# Editing a minibinder against PTS sugar transporter subunit IIA

The target is a bacterial PTS sugar transporter subunit IIA.

Target sequence: MVSIRECVSRDLIFIKNEVPSKEKALDFLCSRIADFKKTEAAFLREAVLERESKISTGIGLGIAVPHGRLPGWGETTLSILLLRKPVEYDALDNKPVRLILLFISDRDKPCDHINLLSRISYILSEEDNLESLLKSETPEELYKSFIEYSTQV

Starting binder sequence: NKEERLEKLFENDDPDLLEKEIKEFFAEKFSNFFEKAEKYKNKELDEEVEKTFKNLFKIVLEDLKS

Computed backbone of the complex, before any changes:
């Protein structure tokens, strides 16, 4: 089973004031993961956009969980973007998004990304979890809060 | 507990059993949310969290079928 701590690196946690569009937010995170994994961002962007076209991953409460699967990827890699100013995302609740949890998983390990999605539900299990994440002032604070709230039982 | 069973099922890679256990996991989390919502008396927030949880589950179900 993939530990959530193994999926996320402090180097992939970002806080920005704003982004120009949903597409630019996804491009940014895909580029950061691609640089981190030393591969081509276009592969990540294509996989993420293909999945996004099926059902928008903007789930509500300002949260989006864009993701893609690539062959040979290995361990799931998560990058987090927190926005001070929300971005339009075509979310399922028709509201803009502030917290983007983008991840890439191995196509040959089909349960890994489902496990991560299931763990994100722990954030929703306590009323104050999301509020605390959104109030994070530094990437380190955001990282620590995310780990704490996504592993609660 | 349910979380430990899910972790073992992810290792098993049996999609039918995994779907069943994921549905039960989400049903349990949904029931716990309903209990807390009555205590907090914030119906508008509670509805938004409920919809978000259902949307997350919808995304999980779509991924299980692809």

All structures and outcomes here are computed predictions, and none has been confirmed by experiment.

## Round 1: Phe53Leu

The starting design is the first parent. Its Phe53, in helix 3, rests against target Ser121 and Leu124. After Phe53Leu, predicted binding remains comparable.

Leucine reaches the same target residues, which suggests that a sizeable hydrophobic side chain suffices here without an aromatic ring. The parent keeps Phe53.

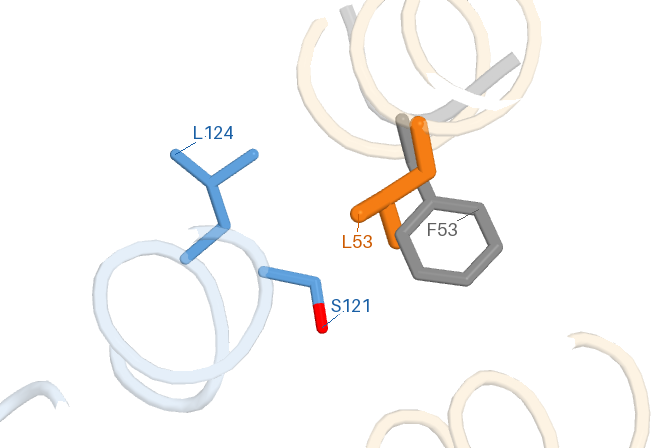
Phe53Leu beside target Ser121 and Leu124, with the old side chain in gray, the new one in orange and target residues in blue. Only one of the repeated predictions is pictured each time, with dashes for its possible hydrogen bonds; only those that persist from model to model count as bonds in the text.

## Round 2: Val49Ile

Binder Val49, also in helix 3, touches target Leu61. Compared with the parent, Val49Ile is predicted to preserve affinity.

Isoleucine only grazes target Leu61, Leu124 and Glu127, so its extra carbon probably buries little additional surface. The edit is not adopted.

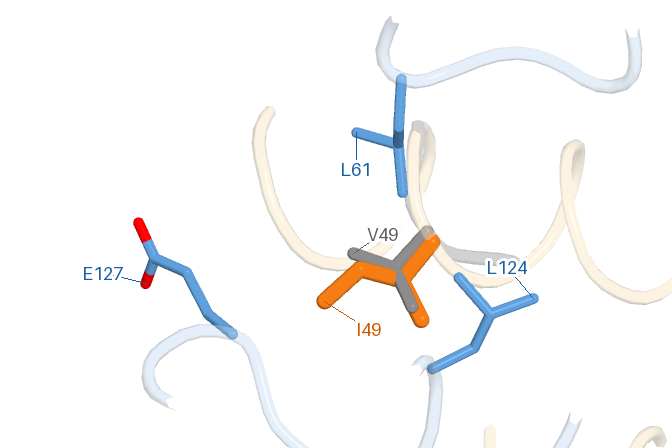
Val49Ile with target Leu61, Leu124 and Glu127.

## Round 3: Ile59Phe and Ser66Tyr

In helix 3, binder Ile59 lies against target Thr57 and the target's own Ile59. The binder's last residue, Ser66, hydrogen bonds to target Arg69. Against the parent, the computed outcome of Ile59Phe with Ser66Tyr is strongly negative for binding.

The variant cannot be placed reliably on the target, so its contacts are unknown. Either aromatic ring might crowd a site that suits a smaller residue. Both edits are dropped.

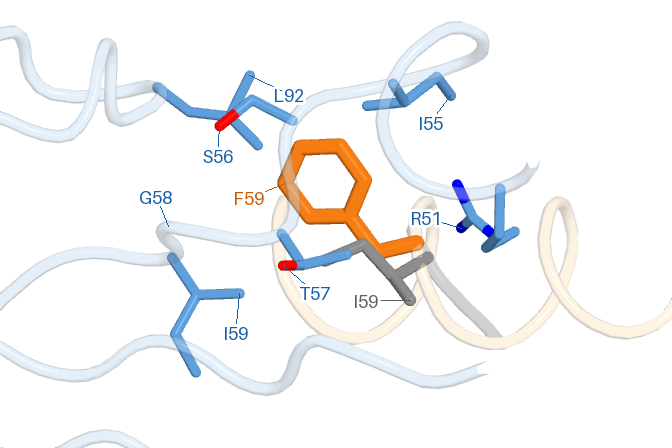
Ile59Phe laid onto the parent's pose, near target residues including Ile55, Thr57, Ile59 and Leu92.

## Round 4: Leu56Val and Asp63Thr

Both edits fall in helix 3. Binder Leu56 contacts target Ile59, Leu117 and Ser121, while binder Asp63 forms a salt bridge with target Arg51 and hydrogen bonds to target His67 and His113. With Leu56Val and Asp63Thr, the modelled binder appears to bind far less tightly.

No dependable arrangement of the complex emerges. Valine shortens a hydrophobic side chain, and threonine removes the negative charge that complements the arginine. Either loss could explain the result, and the parent stands.

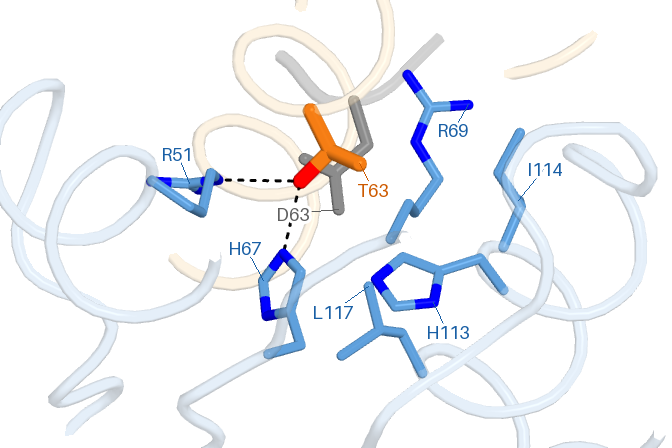
Asp63Thr among target residues including Arg51, His67, Arg69 and His113.

## Round 5: Asn55His and Leu64Val

Binder Asn55, in helix 3, hydrogen bonds to the backbone of target Ile59 and lies against that residue and target Leu92. Farther along, binder Leu64 touches target Ile114. After Asn55His and Leu64Val, predicted binding deteriorates.

The variant's position on the target is uncertain. Histidine may miss the hydrogen-bond geometry of asparagine, while valine has less reach than leucine and suits helices less well. Neither edit is kept.

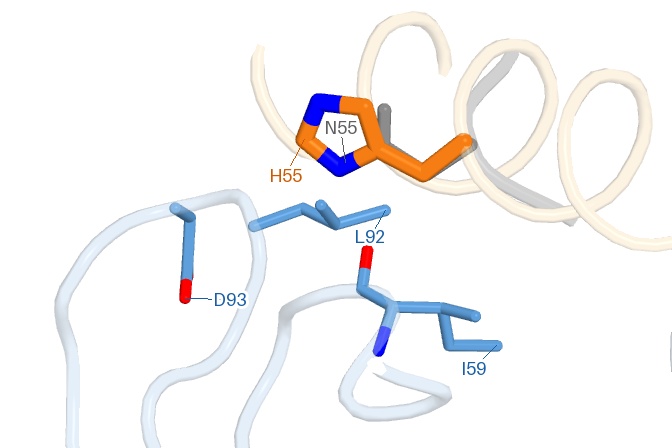
Asn55His beside target Ile59, Leu92 and Asp93.

## Round 6: Glu11Met and Glu48Val

Binder Glu11, in helix 1, has no persistent target contact. Binder Glu48, in helix 3, touches target Leu61 and forms a salt bridge with target Lys95, although it also sits near the like-charged target Asp93. Compared with the parent, Glu11Met with Glu48Val is predicted to reduce affinity sharply.

There is no trustworthy bound structure to inspect. Losing the salt bridge may cost more than relieving the repulsion gains, but the edit at position 11 could also contribute. The parent is unchanged.

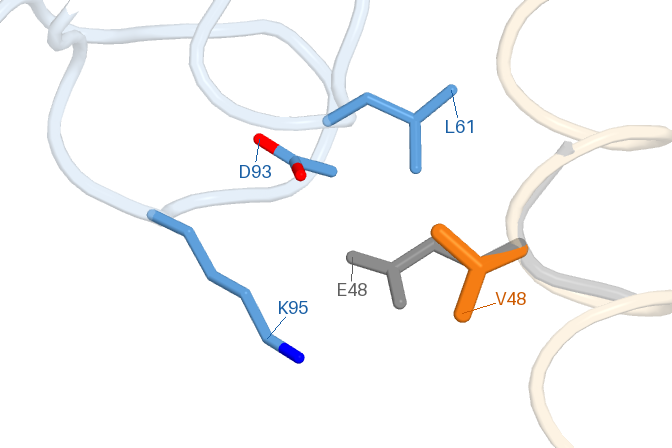
Glu48Val with target Leu61, Asp93 and Lys95.

## Round 7: Tyr40Arg and Leu56His

Binder Tyr40, in helix 2, makes no lasting contact with the target, whereas binder Leu56 meets target Ile59, Leu117 and Ser121. The computed effect of Tyr40Arg with Leu56His is negative for binding relative to the parent.

The prediction leaves the binder's placement unresolved. Polar histidine plausibly fits poorly between aliphatic target side chains, though losing the tyrosine could also disturb the binder's fold. Both edits are discarded.

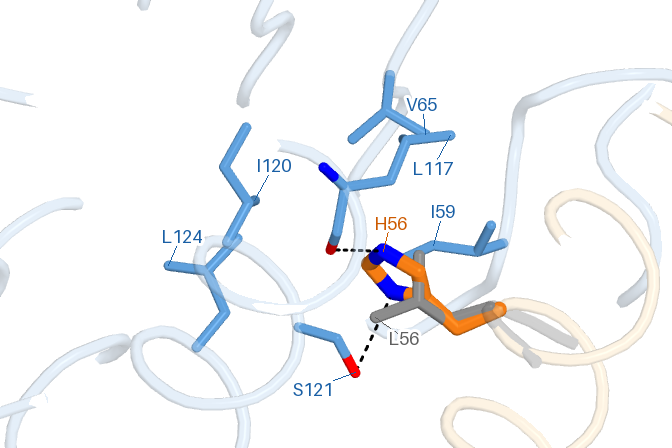
Leu56His among target residues including Ile59, Val65, Leu117 and Ser121.

## Round 8: Lys2Leu and Lys29Leu

Binder Lys2, in helix 1, has no regular partner on the target, and binder Lys29, in helix 2, leans on target Tyr122. With Lys2Leu and Lys29Leu, the modelled binder appears to bind more tightly.

Binder Leu2 now meets target Tyr122, while Leu29 only brushes target Ser121 and Ser125. Binder Leu6 gains contacts with target Ser118, Arg119 and Tyr122, although binder Phe10, Phe26 and Thr52 lose theirs with target Cys111, Ser118 and Leu124, respectively. Nonpolar packing around the tyrosine ring is a likely source of the gain, but neither edit can be credited alone. This variant becomes the parent.

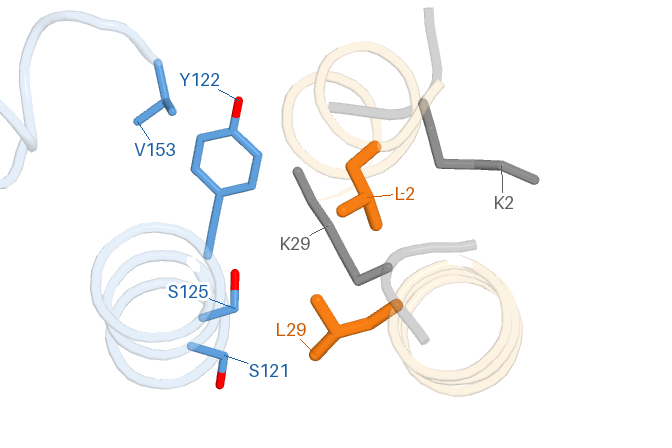
Lys2Leu and Lys29Leu with target Ser121, Tyr122, Ser125 and Val153.

## Round 9: Leu9Met and Lys36Arg

In the new parent, Leu9 of helix 1 makes a backbone hydrogen bond to target Asn115, and Lys36 of helix 2 forms a salt bridge with target Glu126. After Leu9Met and Lys36Arg, predicted binding improves.

Binder Met9 lightly touches target Asn115 and Ser118, Arg36 pairs with target Glu127, and binder Phe25 loses contact with target Ser121. Arginine's long reach and broad charged group may suit the adjacent glutamates, but the contacts do not clearly explain the gain. Both edits are carried forward.

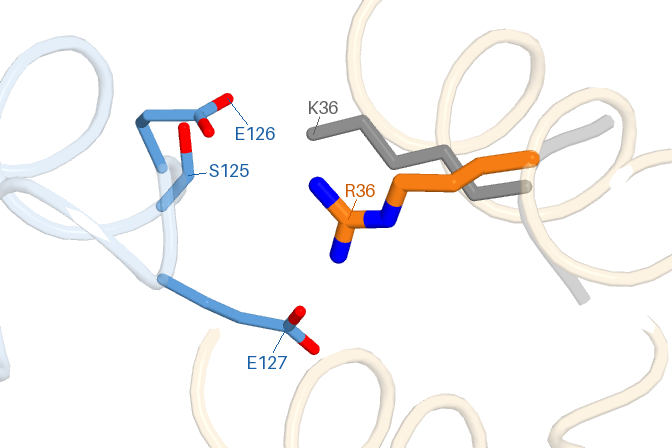
Lys36Arg near target Ser125, Glu126 and Glu127.

## Round 10: Val49Ile

The edit from round 2 recurs in a parent whose Val49 touches target Leu61 and Glu127. Compared with this parent, Val49Ile is expected to preserve affinity.

Isoleucine makes only glancing contact with target Leu61 and Ser125. Binder Arg36 switches from target Glu127 to Glu126, and binder Asp46 no longer lies near the like-charged target Glu127. These shifts seem to have little net effect, and Val49 stays.

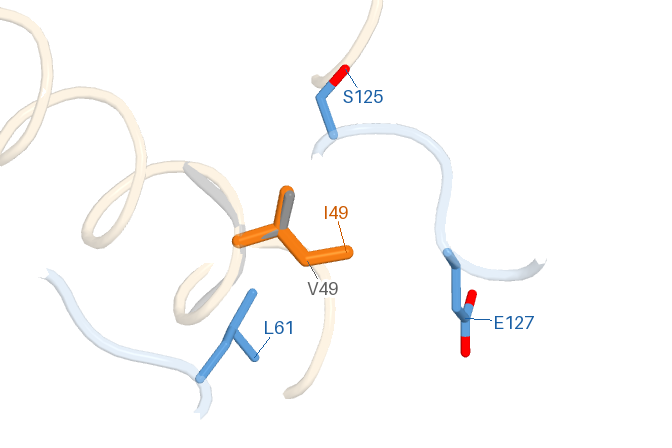
Val49Ile with target Leu61, Ser125 and Glu127.

## Round 11: Asn12Lys

Binder Asn12 sits in the loop after helix 1 and just reaches target Cys111. Against the parent, the computed outcome of Asn12Lys is flat for binding.

Lysine makes the same marginal contact. Nearby, binder Met9 and Pro15 gain packing against target Ser118 and Pro110, respectively, and binder Phe10 gains a backbone hydrogen bond to target Asn115, without evident benefit. Position 12 is probably too peripheral for this swap to matter, and the parent is retained.

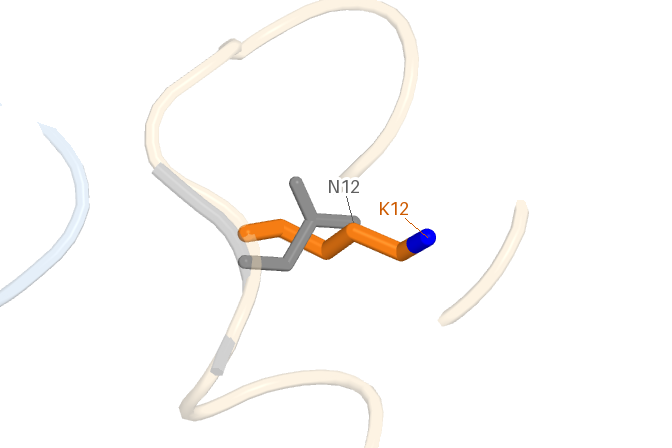
Asn12Lys, with no target residue close enough to be drawn.

## Round 12: Leu56Met

The parent's Leu56, in the middle of helix 3, now touches target Ile59 and Ser121. With Leu56Met, the binder appears in the prediction to bind more tightly.

Methionine keeps the contact with target Ile59 and extends to target Val65 and Leu117. Elsewhere, binder Arg36 gains a salt bridge with target Glu126, and binder Asp63 loses its hydrogen bond to target His113. A long, flexible, nonpolar side chain probably fills this hydrophobic site better. That reading also fits the setbacks with short valine and polar histidine, although each came with another edit. Met56 joins the parent.

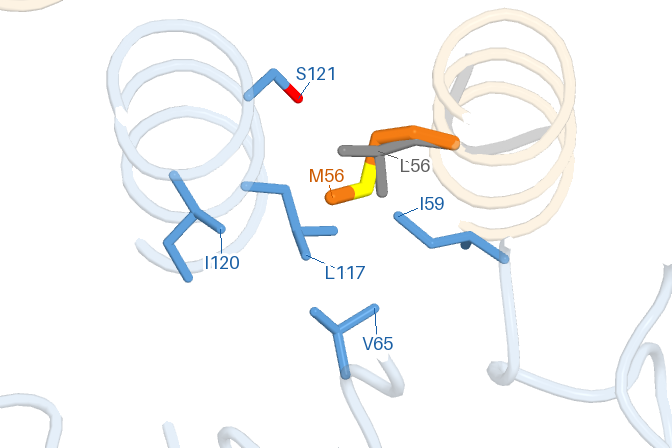
Leu56Met among target Ile59, Val65, Leu117, Ile120 and Ser121.

## Round 13: Phe10Gly and Glu62Tyr

Binder Phe10, in helix 1, lies against target Met1, Val2 and Arg119. Binder Glu62, in helix 3, contacts target Lys54 and Ile55. After Phe10Gly and Glu62Tyr, modelled binding improves.

Binder Tyr62 keeps both partners and adds target Arg51, while Gly10 gives up the ring's contacts and makes a backbone hydrogen bond to target Asn115. Binder Leu6 gains a backbone hydrogen bond to target Arg119, binder Pro15 meets target Pro110, and binder Ile59 loses a backbone hydrogen bond to target Arg51.

Tyrosine may offer a broad surface for the long arginine and lysine side chains, and glycine may let helix 1 settle closer. Their contributions cannot be separated, and both pass into the parent.

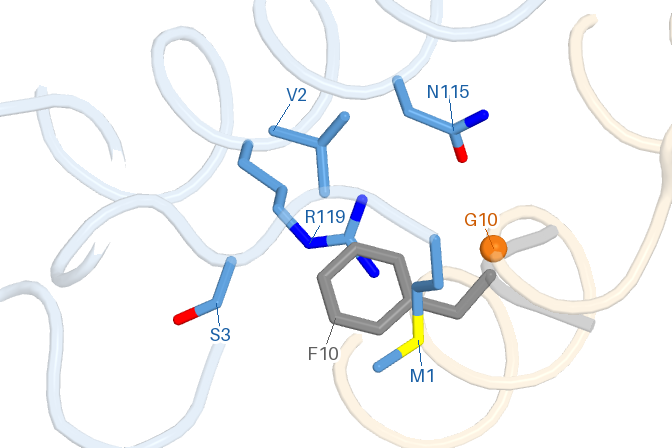
Phe10Gly near target Met1, Val2, Ser3, Asn115 and Arg119.

## Round 14: Thr52Val

Binder Thr52, in helix 3, sits against the target loop residues Ile59, Gly60 and Leu61. Compared with the parent, Thr52Val is predicted to reduce affinity.

Valine touches the same residues. Binder Lys58 gains contact with target Ile55, but binder Phe25 and Phe33 lose target Tyr122 and Ser125, respectively. The local contacts do not explain the decline. Since the edit swaps a hydroxyl for a methyl group, some polarity may be preferred beside this loop. Thr52 is retained.

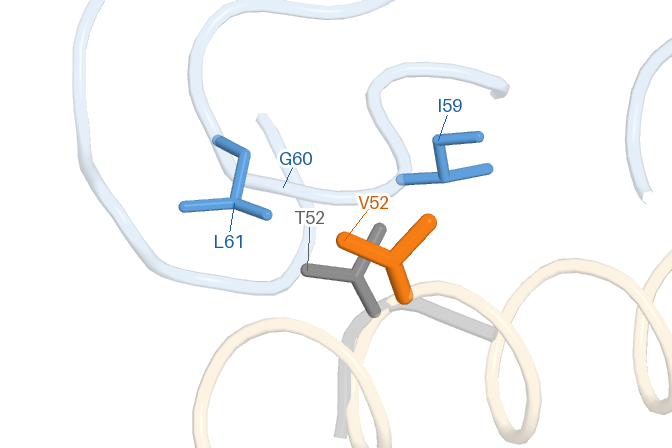
Thr52Val beside target Ile59, Gly60 and Leu61.

## Round 15: Phe53Gly and Val60Ala

In binder helix 3, Phe53 covers target Ser121, Leu124 and Ser125, and Val60 contacts target Ile114 and Leu117. Relative to the parent, the computed result of Phe53Gly with Val60Ala is heavily negative for binding.

Gly53 holds no consistent target contact, and Ala60 scarcely reaches valine's former partners. Binder Pro15 also loses target Pro110 and Cys111. New contacts, including hydrogen bonds from binder Asp63 to target Arg69 and His113, do not compensate. Stripping away hydrophobic bulk probably leaves gaps along the target helix, and glycine may also loosen helix 3. Neither edit is adopted.

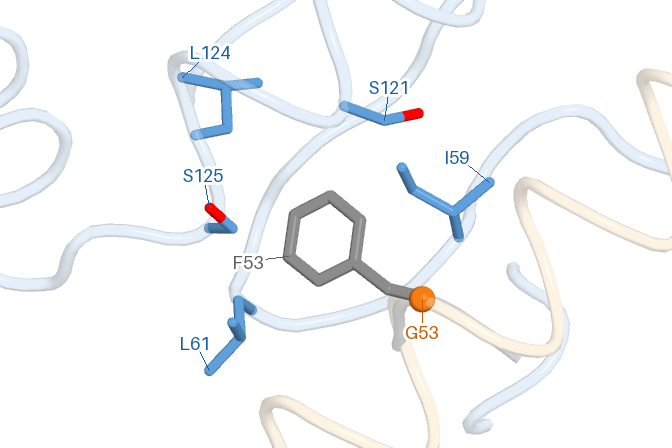
Phe53Gly with target Ile59, Leu61, Ser121, Leu124 and Ser125.

## Round 16: Asp13Ile and Val49His

Binder Asp13, in the loop after helix 1, grazes target Cys111, and binder Val49 rests on target Glu127. With Asp13Ile and Val49His, the modelled binder appears to bind much less tightly.

Ile13 has no stable target contact, while His49 lies against target Leu61. Binder Leu29 gains target Ser125, but the backbone hydrogen bonds from binder Leu6 and Gly10 to the target disappear, as does binder Pro15's contact with target Pro110. The loop edit may displace helix 1, or histidine may fit poorly where valine and isoleucine are tolerated. The parent stands.

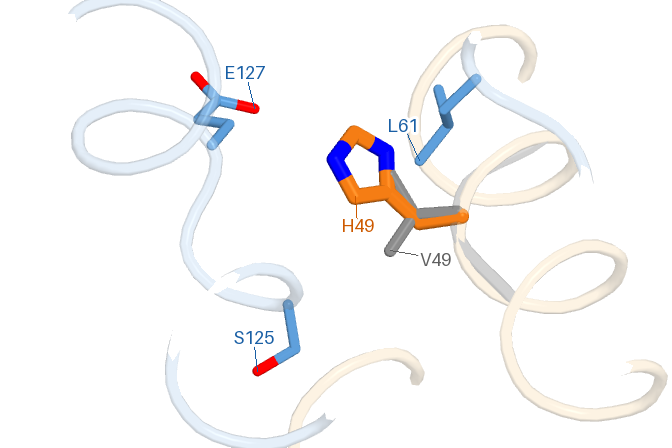
Val49His near target Leu61, Ser125 and Glu127.

## The resulting design

The best design is the parent formed in round 13, which is predicted to bind far better than the start and has a confidently modelled interface. It carries Lys2Leu, Leu9Met, Phe10Gly, Lys29Leu, Lys36Arg, Leu56Met and Glu62Tyr.

Final binder sequence: NLEERLEKMGENDDPDLLEKEIKEFFAELFSNFFERAEKYKNKELDEEVEKTFKNMFKIVLYDLKS

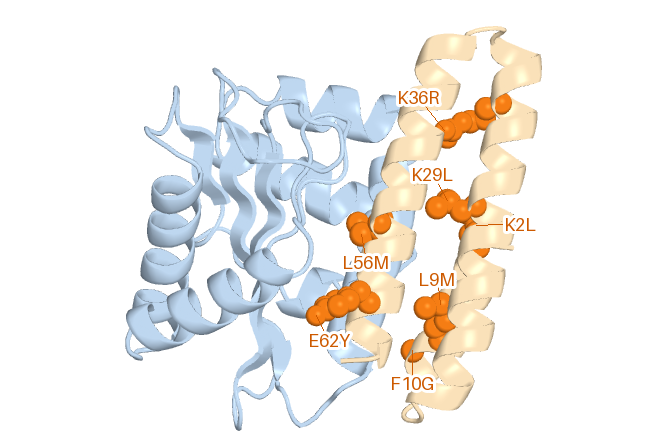
The whole final complex, with the target in pale blue, the binder in pale orange and side chains that differ from the start as orange spheres.

## What this target wants from a binder

The predictions favor a hydrophobic center on binder helix 3. Methionine at position 56, reaching target Ile59, Val65 and Leu117, is the only gain traced to a single edit. Around it, position 53 accepts phenylalanine or leucine, position 49 accepts valine or isoleucine, and Val60 covers target Ile114 and Leu117.

Polar binder residues are favored beside this center: Thr52 and Asn55 against the target loop around Ile59, Glu48 opposite target Lys95, and Asp63 opposite target Arg51 and His67. Of these, only Thr52 is tested alone.

On the evidence of paired edits, the predictions also favor a design with leucine at binder position 2 against target Tyr122, arginine at 36 beside target Glu126 and Glu127, glycine at 10 near target Asn115, and tyrosine at 62 against target Arg51, Lys54 and Ile55.

The clearest edit to avoid is Thr52Val. The predictions also disfavor combinations that shrink the hydrophobic center, put histidine at binder position 49, 55 or 56, remove the negative charge at 48 or 63, or add aromatic rings at 59 and 66.